The target was flagellar assembly factor FliW from Clostridium botulinum: MKLNTKYHGCIEYEEKDVIYFQKGIPGFEELNKFIIFPVEDNEVFLVFHSIENEDIGIIVTSPFNIENNYEIQLEEEQITNLKLQDEKDALVLNTVTLDSDIDKITVNLRAPIIINIKEKIGEQIIINSDKYKVKHSLFKEEA

The starting antibody Fv, numbered sequentially along each chain, was: VH: QVQLVQSGAEVKKPGASVKVSCKAFGYTSDNVYMHWVRQAPGQGLEWVGWIYIGSSITNYAQKFQGRVTMTRDTSISTAYMELSRLRSDDTAVYYCARGDNLQATFSIWGQGTMVTVSS VL: DIQMTQSPSSVSASVGDRVTIACRASESVFFFLNWYQQRPGKAPQLLIYAAKNLASGVPSRFSGSGSGTDFTLTINSLQPEDFATYYCQQSYISPNTFGGGTKLEIK

The predicted pose of the binder on its target:
Amino acid sequence: MKLNTKYHGCIEYEEKDVIYFQKGIPGFEELNKFIIFPVEDNEVFLVFHSIENEDIGIIVTSPFNIENNYEIQLEEEQITNLKLQDEKDALVLNTVTLDSDIDKITVNLRAPIIINIKEKIGEQIIINSDKYKVKHSLFKEEA
Amino acid sequence: QVQLVQSGAEVKKPGASVKVSCKAFGYTSDNVYMHWVRQAPGQGLEWVGWIYIGSSITNYAQKFQGRVTMTRDTSISTAYMELSRLRSDDTAVYYCARGDNLQATFSIWGQGTMVTVSS
Amino acid sequence: DIQMTQSPSSVSASVGDRVTIACRASESVFFFLNWYQQRPGKAPQLLIYAAKNLASGVPSRFSGSGSGTDFTLTINSLQPEDFATYYCQQSYISPNTFGGGTKLEIK
């Protein structure tokens, strides 16, 4: 299968690579099928891309590259909906907002994307806590 | 806990090719970079490239471009690195390495594969 | 490509000593800097990631600091098992270049 992306060229994928989001994601509730692939020559970033809309690809990163103590406490309903049986089955990614000024590039630590890598299902959740920011500076060290 | 086990030592003549395998044991995900790093005798570590297991996208160091091919077979949890047109200065231990949870760190290493290129 | 320069290339020290190892990048890698320990005849092992975070199971006598272009690995109160070669590595952009290594030997 092939996906012609706006900014990342043509991406080949297999049916087993598709991750299903029953609720979509906030802002794109109608999009239910996504793939993940690397950004060229950078291991910090990946693309979280719809296979249903060629224009919808979101830059993501592992929060553990940035915040080594990043903690997510999932509610029982979220664990059940994601069919999570073991903590290691959960892949966590956070969306990145790019800017031409590297100091203004941010990551949304309050709204992680949680993926069950066995079941190939996912959900973007909102952490109800002041501990994490929606606009956490990615490359700027805390002063 | 993931463990990486590599294929055995190889002795090759100049101009030949070598294909090193790296098999993952334990629970693993296709959302991972597999890196290859080599170390010539008595020398430091040299990055060769990576393959993203989920989609077979690769990135090679310029020095190896055109001579290295990285592949994988997800059905047997195995990554491969093939180096062609071998030279004596390709003699090295070749390691596979990966991180957890798409981290850009090498927290898990294979045991290494010695490749000796001699006439 | 980002060049990684380690200093010193070797150091002799005694058990109980404090040792520091420096790593300099030719351009900013922000905090995407890792440290590895390699014992003779063994594969490298991750020691420090993201400049300052200890990898799982690493003793607290190891610490990392720095950001941007200048980084330091510190070993407080050396133990016999710490005599090894240490490498820094940037993980910001490909190629993920390594420093030249620092060999820590028993005095």

All structures and binding outcomes described here were predicted by a model, not measured.

The first variant, VL N96H, lowered predicted affinity relative to the starting design. The asparagine, in CDR-L3, had hydrogen-bonded to target E43. With histidine the model could not place the binder reliably, so there were no new contacts to explain the loss, and the starting design stayed.

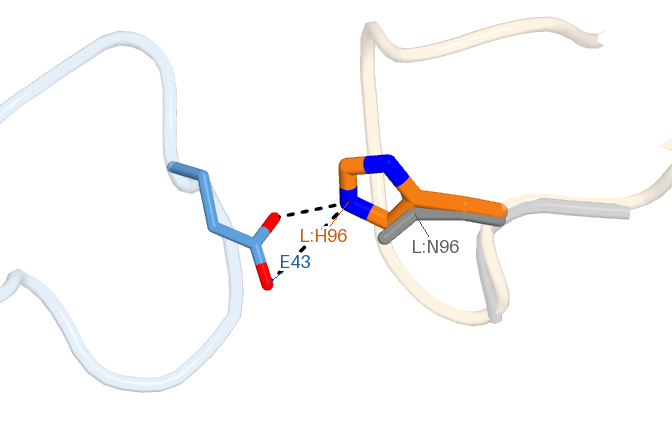
VL N96H beside target E43, with the old side chain in gray, the new one in orange and the target in blue. Dashes in these pictures mark polar contacts in a single prediction; only those that persist from model to model count as bonds in the text.

When introduced together, VH H35Y + VL Y92L severely impaired predicted binding. VH H35 in CDR-H1 had only grazed target E43, whereas VL Y92 in CDR-L3 had rested against target F139 and hydrogen-bonded through its backbone to target N42. Losing that aromatic contact may have mattered, but the new pose was uncertain and neither mutation was tested alone. Both were dropped.

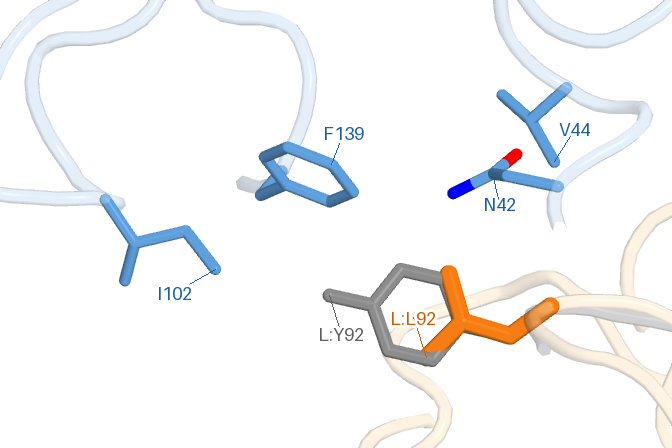
VL Y92L with target N42, V44, I102 and F139.

Given VH N101Q in CDR-H3, the model expected essentially unaltered binding. The asparagine had made a main-chain hydrogen bond to target S62. Glutamine, the same amide on a longer arm, instead lay against target F64 and bonded to the backbone of target A90. It looked like an even trade, and the asparagine stayed.

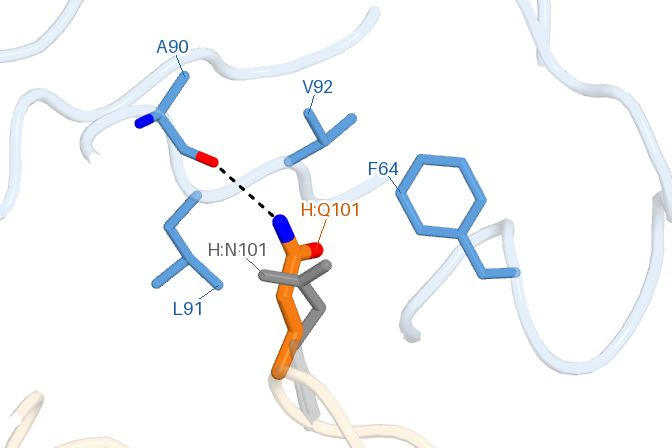
VH N101Q with target F64, A90, L91 and V92.

Relative to the starting design, VH S55L greatly strengthened the modelled association. The CDR-H2 serine had only brushed target F37 and P38, while leucine, in a shifted pose, packed against target I117 and K120. Burying a nonpolar side chain against an isoleucine and the aliphatic stem of a lysine plausibly outweighed the loss of a salt bridge between VH D30 and target K16. This became the best design so far.

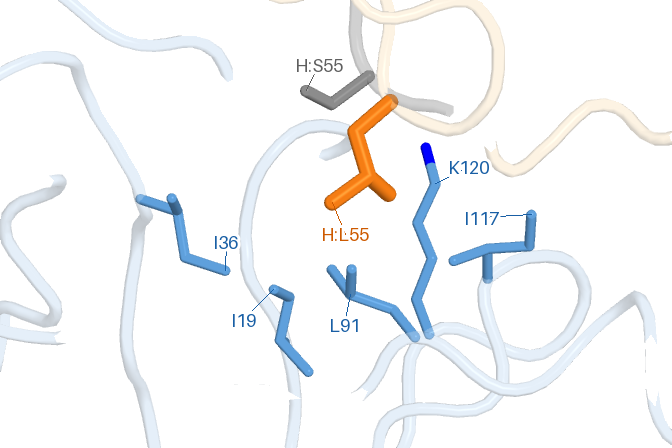
VH S55L with target I19, I36, L91, I117 and K120, the old binder superposed on the new pose.

On that background, VH Y52I sharply lowered predicted affinity. The CDR-H2 tyrosine had packed against target L91, and the isoleucine variant had no dependable pose. Isoleucine is hydrophobic but short and branched, so the site may have needed the reach and flat face of a ring. The tyrosine was retained.

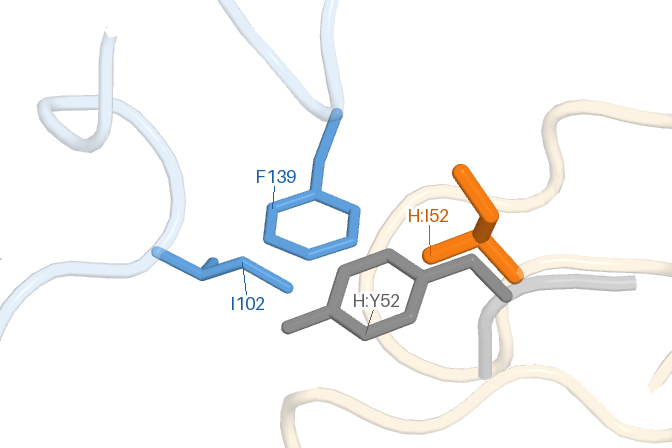
VH Y52I with target I102 and F139, the old binder superposed on the new pose.

Introducing VH N101S probably impaired predicted binding. In the best design so far, the asparagine lay against target F64 and made its main-chain hydrogen bond to target S62. Serine hardly reached that phenylalanine, the bond was gone, and neighbouring VH L102 lost contact with target S62. The side chain was perhaps too short, and it was not kept.

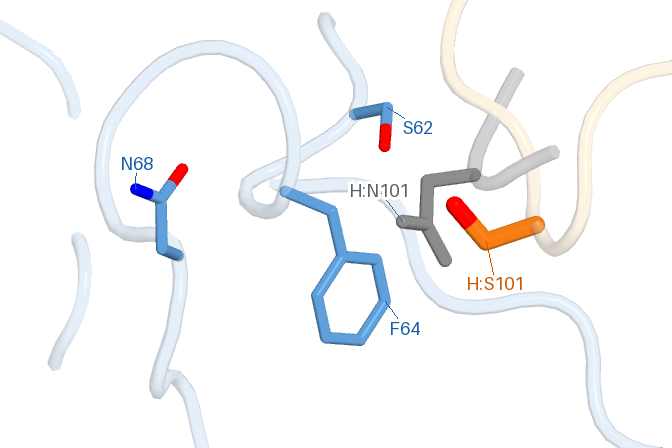
VH N101S with target S62, F64 and N68.

Given VL S94R, the model expected diminished binding. The CDR-L3 serine had paired backbone to backbone with target D41 and hydrogen-bonded to target E43. Arginine kept the pairing, formed a salt bridge with the glutamate and reached the backbone of target V39, so the local contacts did not explain the result. The cost may have lain elsewhere, as VH W47 came away from target E43 and VH Y52 from target L91. Serine stayed.

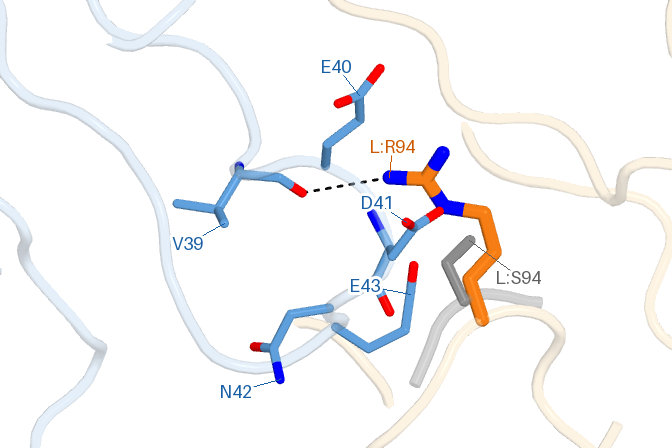
VL S94R along the target stretch from V39 to E43.

Relative to the best design so far, VH D30T + VL S91G strengthened the predicted association. In CDR-H1, the aspartate had skimmed target I117 and the threonine made no lasting contact. In CDR-L3, glycine was as marginal to target E43 and V44 as serine had been. Removing a charge or letting the loops settle could have helped indirectly, and VH L102 did gain packing against target L46, but neither mutation could be credited alone. Both were carried forward with VH S55L.

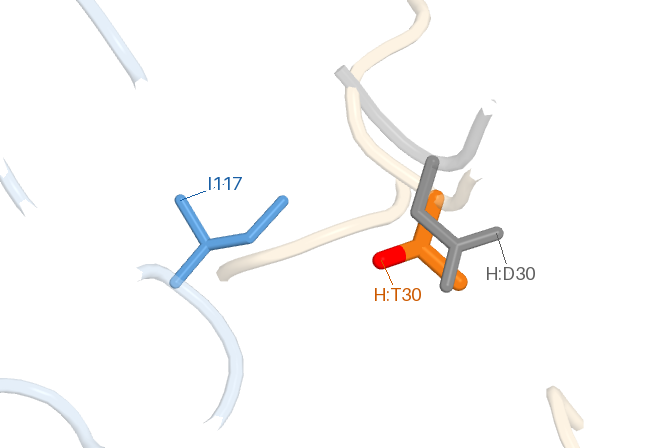
VH D30T with target I117.

VH N31F, in CDR-H1, raised predicted affinity. Where asparagine had made only glancing contact with target L91, phenylalanine nestled among target I19, I36, L91, I117 and K120. These side chains offered a largely aliphatic surface, which a nonpolar ring presumably covered better than a small amide could. The mutation joined the best design so far.

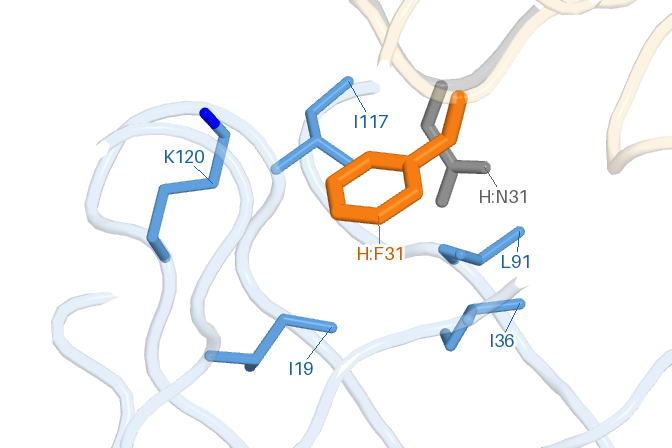
VH N31F with target I19, I36, L91, I117 and K120, the old binder superposed on the new pose.

When introduced into this design, VH Y52F had little effect on computed binding. The tyrosine now lay against target I36, F37 and P38 and hydrogen-bonded to the isoleucine's backbone. Phenylalanine lost that bond but kept the packing and added target L46. Set beside VH Y52I, this suggested that the ring mattered more than the hydroxyl. The mutation was not adopted.

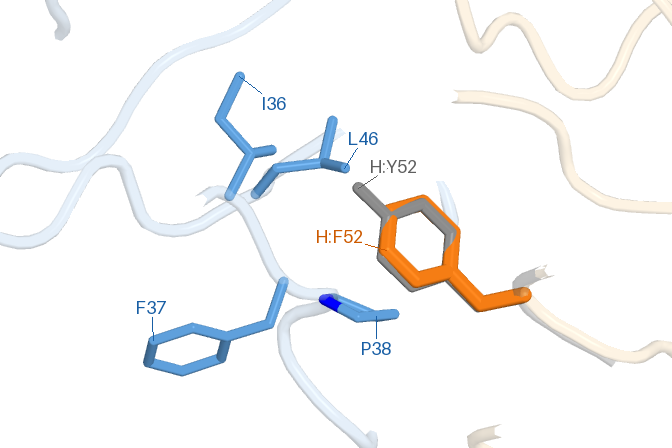
VH Y52F with target I36, F37, P38 and L46.

With VH Y33K in CDR-H1, the model expected much the same binding. Tyrosine had covered target P38 and L46. Lysine kept the proline contact and engaged target E43 through a salt bridge and a hydrogen bond to its backbone. The new polar interactions apparently only repaid the lost packing and the cost of desolvating a charge, and tyrosine stayed.

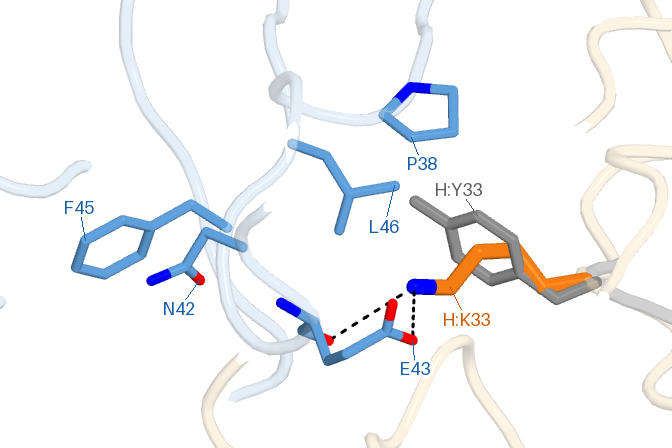
VH Y33K with target P38, N42, E43, F45 and L46.

Compared with the best design so far, VH F31M + VL N96R weakened the modelled association. Methionine held most of the phenylalanine's contacts but lost target I36, while arginine added a salt bridge to target E43, against which the asparagine had simply rested. Poorer filling of the hydrophobic patch or crowding around the glutamate could each have been responsible. Neither mutation was kept.

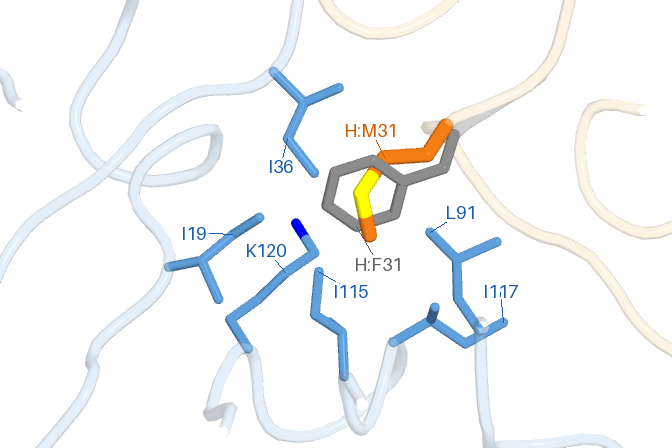
VH F31M with target I19, I36, L91, I115, I117 and K120.

VH N101E lowered predicted affinity. By this stage the asparagine hydrogen-bonded to target S62 and the backbone of target V92, and packed against target F64 and V92. Glutamate gave all this up for a contact with target I117. Since the similarly sized glutamine had been tolerated earlier, the likelier problem was the carboxylate, which is costly to bury and cannot donate a hydrogen bond. Asparagine was retained.

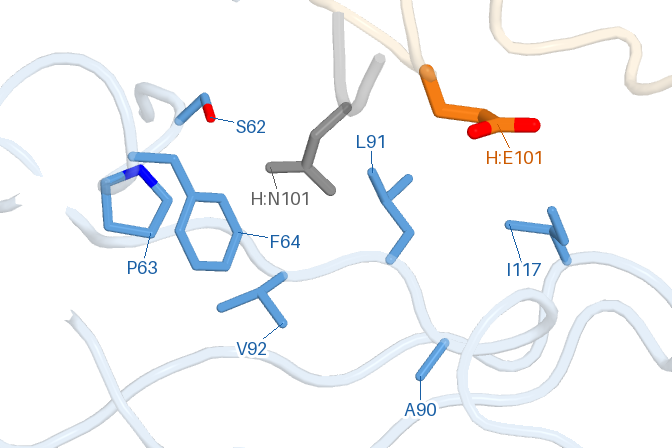
VH N101E with target S62, F64, V92, I117 and nearby residues.

Placed in CDR-H2, VH W50V impaired predicted binding. Tryptophan had spanned target P38 and E43 and hydrogen-bonded to the glutamate, which valine scarcely reached. VH Y52 also lost its packing against target I36 and F37. The indole seemed to suit this mixed surface by supplying both a broad face and a donor, and it stayed.

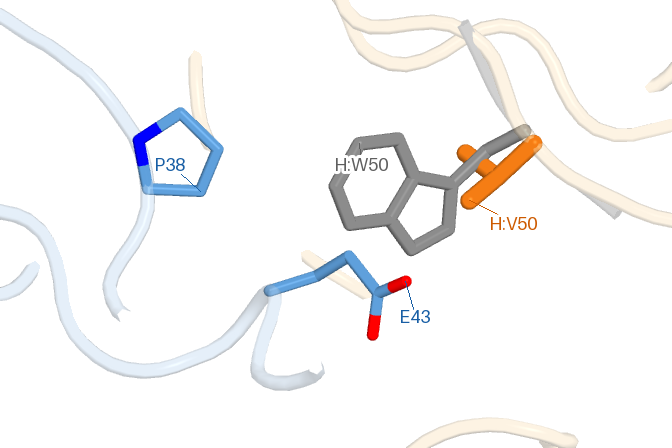
VH W50V with target P38 and E43.

Given VL N96H on the current background, the model expected roughly unaltered binding. Histidine hydrogen-bonded to target E43, where asparagine had only packed, while VH I57 lost contact with target P38. The same mutation had been unfavorable in the starting design, so its effect appeared to depend on the surrounding interface. It was not carried forward.

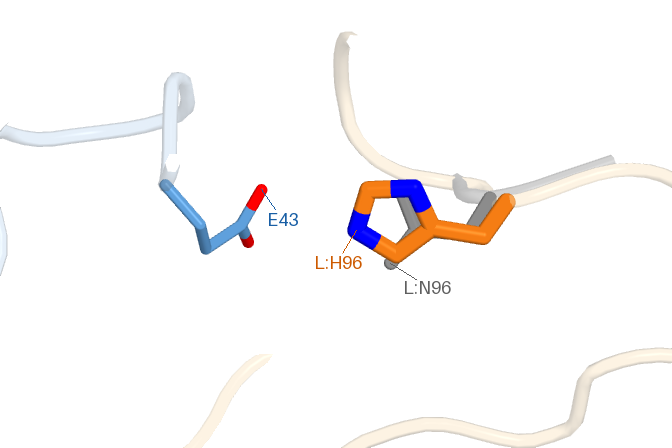
VL N96H with target E43.

Relative to the best design so far, VH S29Y did not appreciably alter the predicted association. The CDR-H1 serine had been at the fringe of target I117, and tyrosine found no stable partner on the target. A large ring presumably earned nothing without a surface to cover, and serine remained.

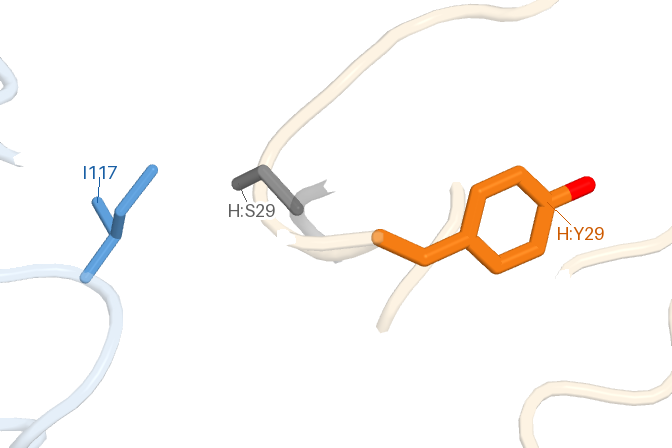
VH S29Y with target I117.

VH L102V + VL G91F left predicted affinity about the same. In CDR-H3, leucine had contacted target L46, L91 and L93, and the shorter valine kept only the first. In CDR-L3, phenylalanine packed against target V44 and N65, where glycine had offered little. A loss and a gain may have cancelled, although the pair could not establish that, and neither was adopted.

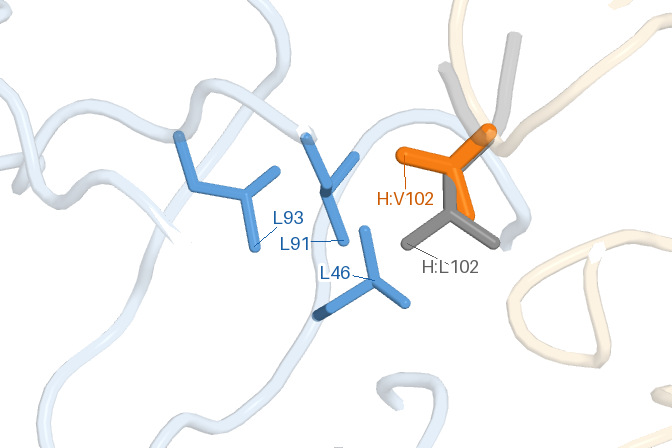
VH L102V with target L46, L91 and L93.

When introduced together, VH H35Y + VL F31S had little effect on modelled binding. The tyrosine, like the histidine, only grazed target E43. The CDR-L1 serine gave up the phenylalanine's packing against target N65, I66 and F139, and the contacts did not clearly show why that was tolerated. The result hinted that VL Y92L had been the costly half of the earlier pair, though the background differed. Both mutations were left out.

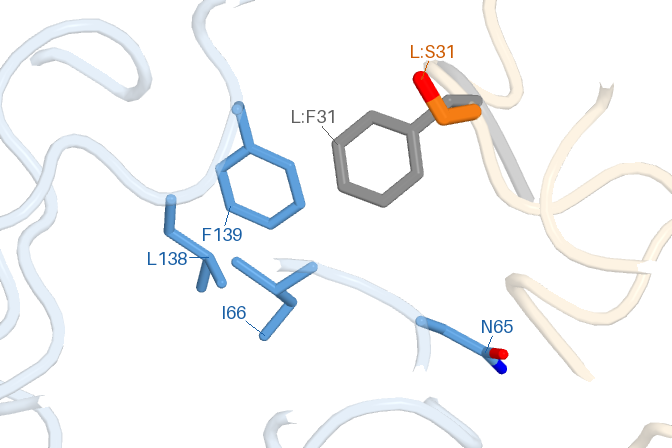
VL F31S with target N65, I66, L138 and F139.

For VH A104H in CDR-H3, the model expected essentially unchanged binding. Alanine had rested against target E43, and histidine kept that contact and added a hydrogen bond. Meanwhile VH Y33 lost target L46 and VH Y52 lost its packing against target I36 and F37, which may have offset the gain. Alanine stayed.

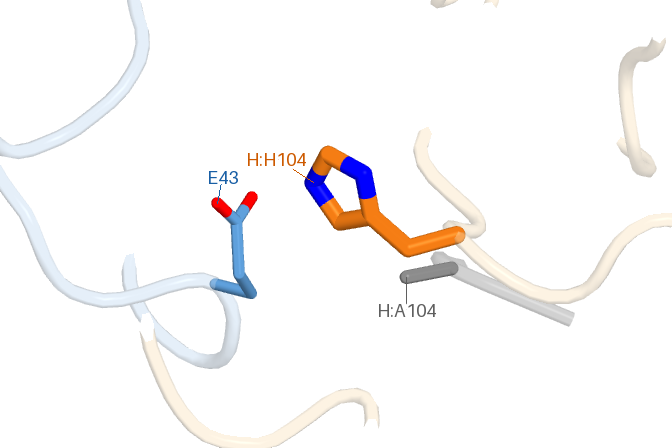
VH A104H with target E43.

The best design overall carried VH D30T + VH N31F + VH S55L + VL S91G. It had a confidently modelled interface and was predicted to bind far better than the start: VH: QVQLVQSGAEVKKPGASVKVSCKAFGYTSTFVYMHWVRQAPGQGLEWVGWIYIGLSITNYAQKFQGRVTMTRDTSISTAYMELSRLRSDDTAVYYCARGDNLQATFSIWGQGTMVTVSS VL: DIQMTQSPSSVSASVGDRVTIACRASESVFFFLNWYQQRPGKAPQLLIYAAKNLASGVPSRFSGSGSGTDFTLTINSLQPEDFATYYCQQGYISPNTFGGGTKLEIK

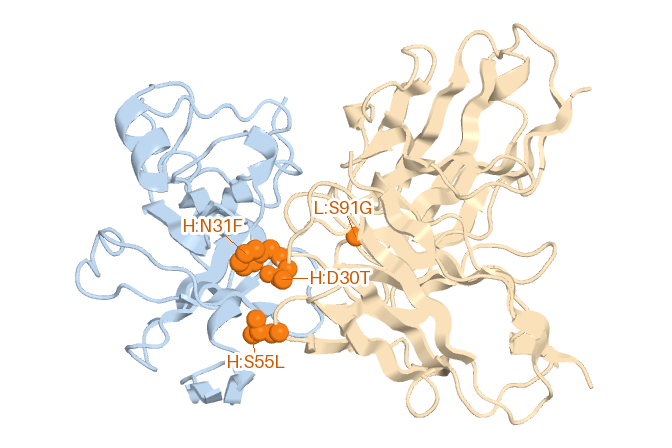
The whole final complex, with the target in pale blue, the binder in pale orange and the side chains that differ from the start as orange spheres.

Taken together, the predictions favored nonpolar side chains placed where FliW had surface for them to cover. The clearest were phenylalanine at VH 31, against target I19, I36, L91, I117 and K120, and leucine at VH 55, which ended up against target Y13 and D17. Around target P38 they favored tryptophan at VH 50 and an aromatic ring, tyrosine or phenylalanine, at VH 52. At VH 101, near target S62, F64 and V92, a neutral amide fared best. On the light chain, the favored design kept serine at VL 94 beside target D41 and E43, and gathered VL F30, F31, F32 and Y92 around target F139, although none of those rings was tested alone and VL F31 appeared replaceable.

The predictions argued against small branched residues at VH 50 and VH 52, and against an acid, and probably serine, at VH 101. They also gave no reason to chase target E43 with positive charge, since none of the variants that added a salt bridge to it improved predicted binding.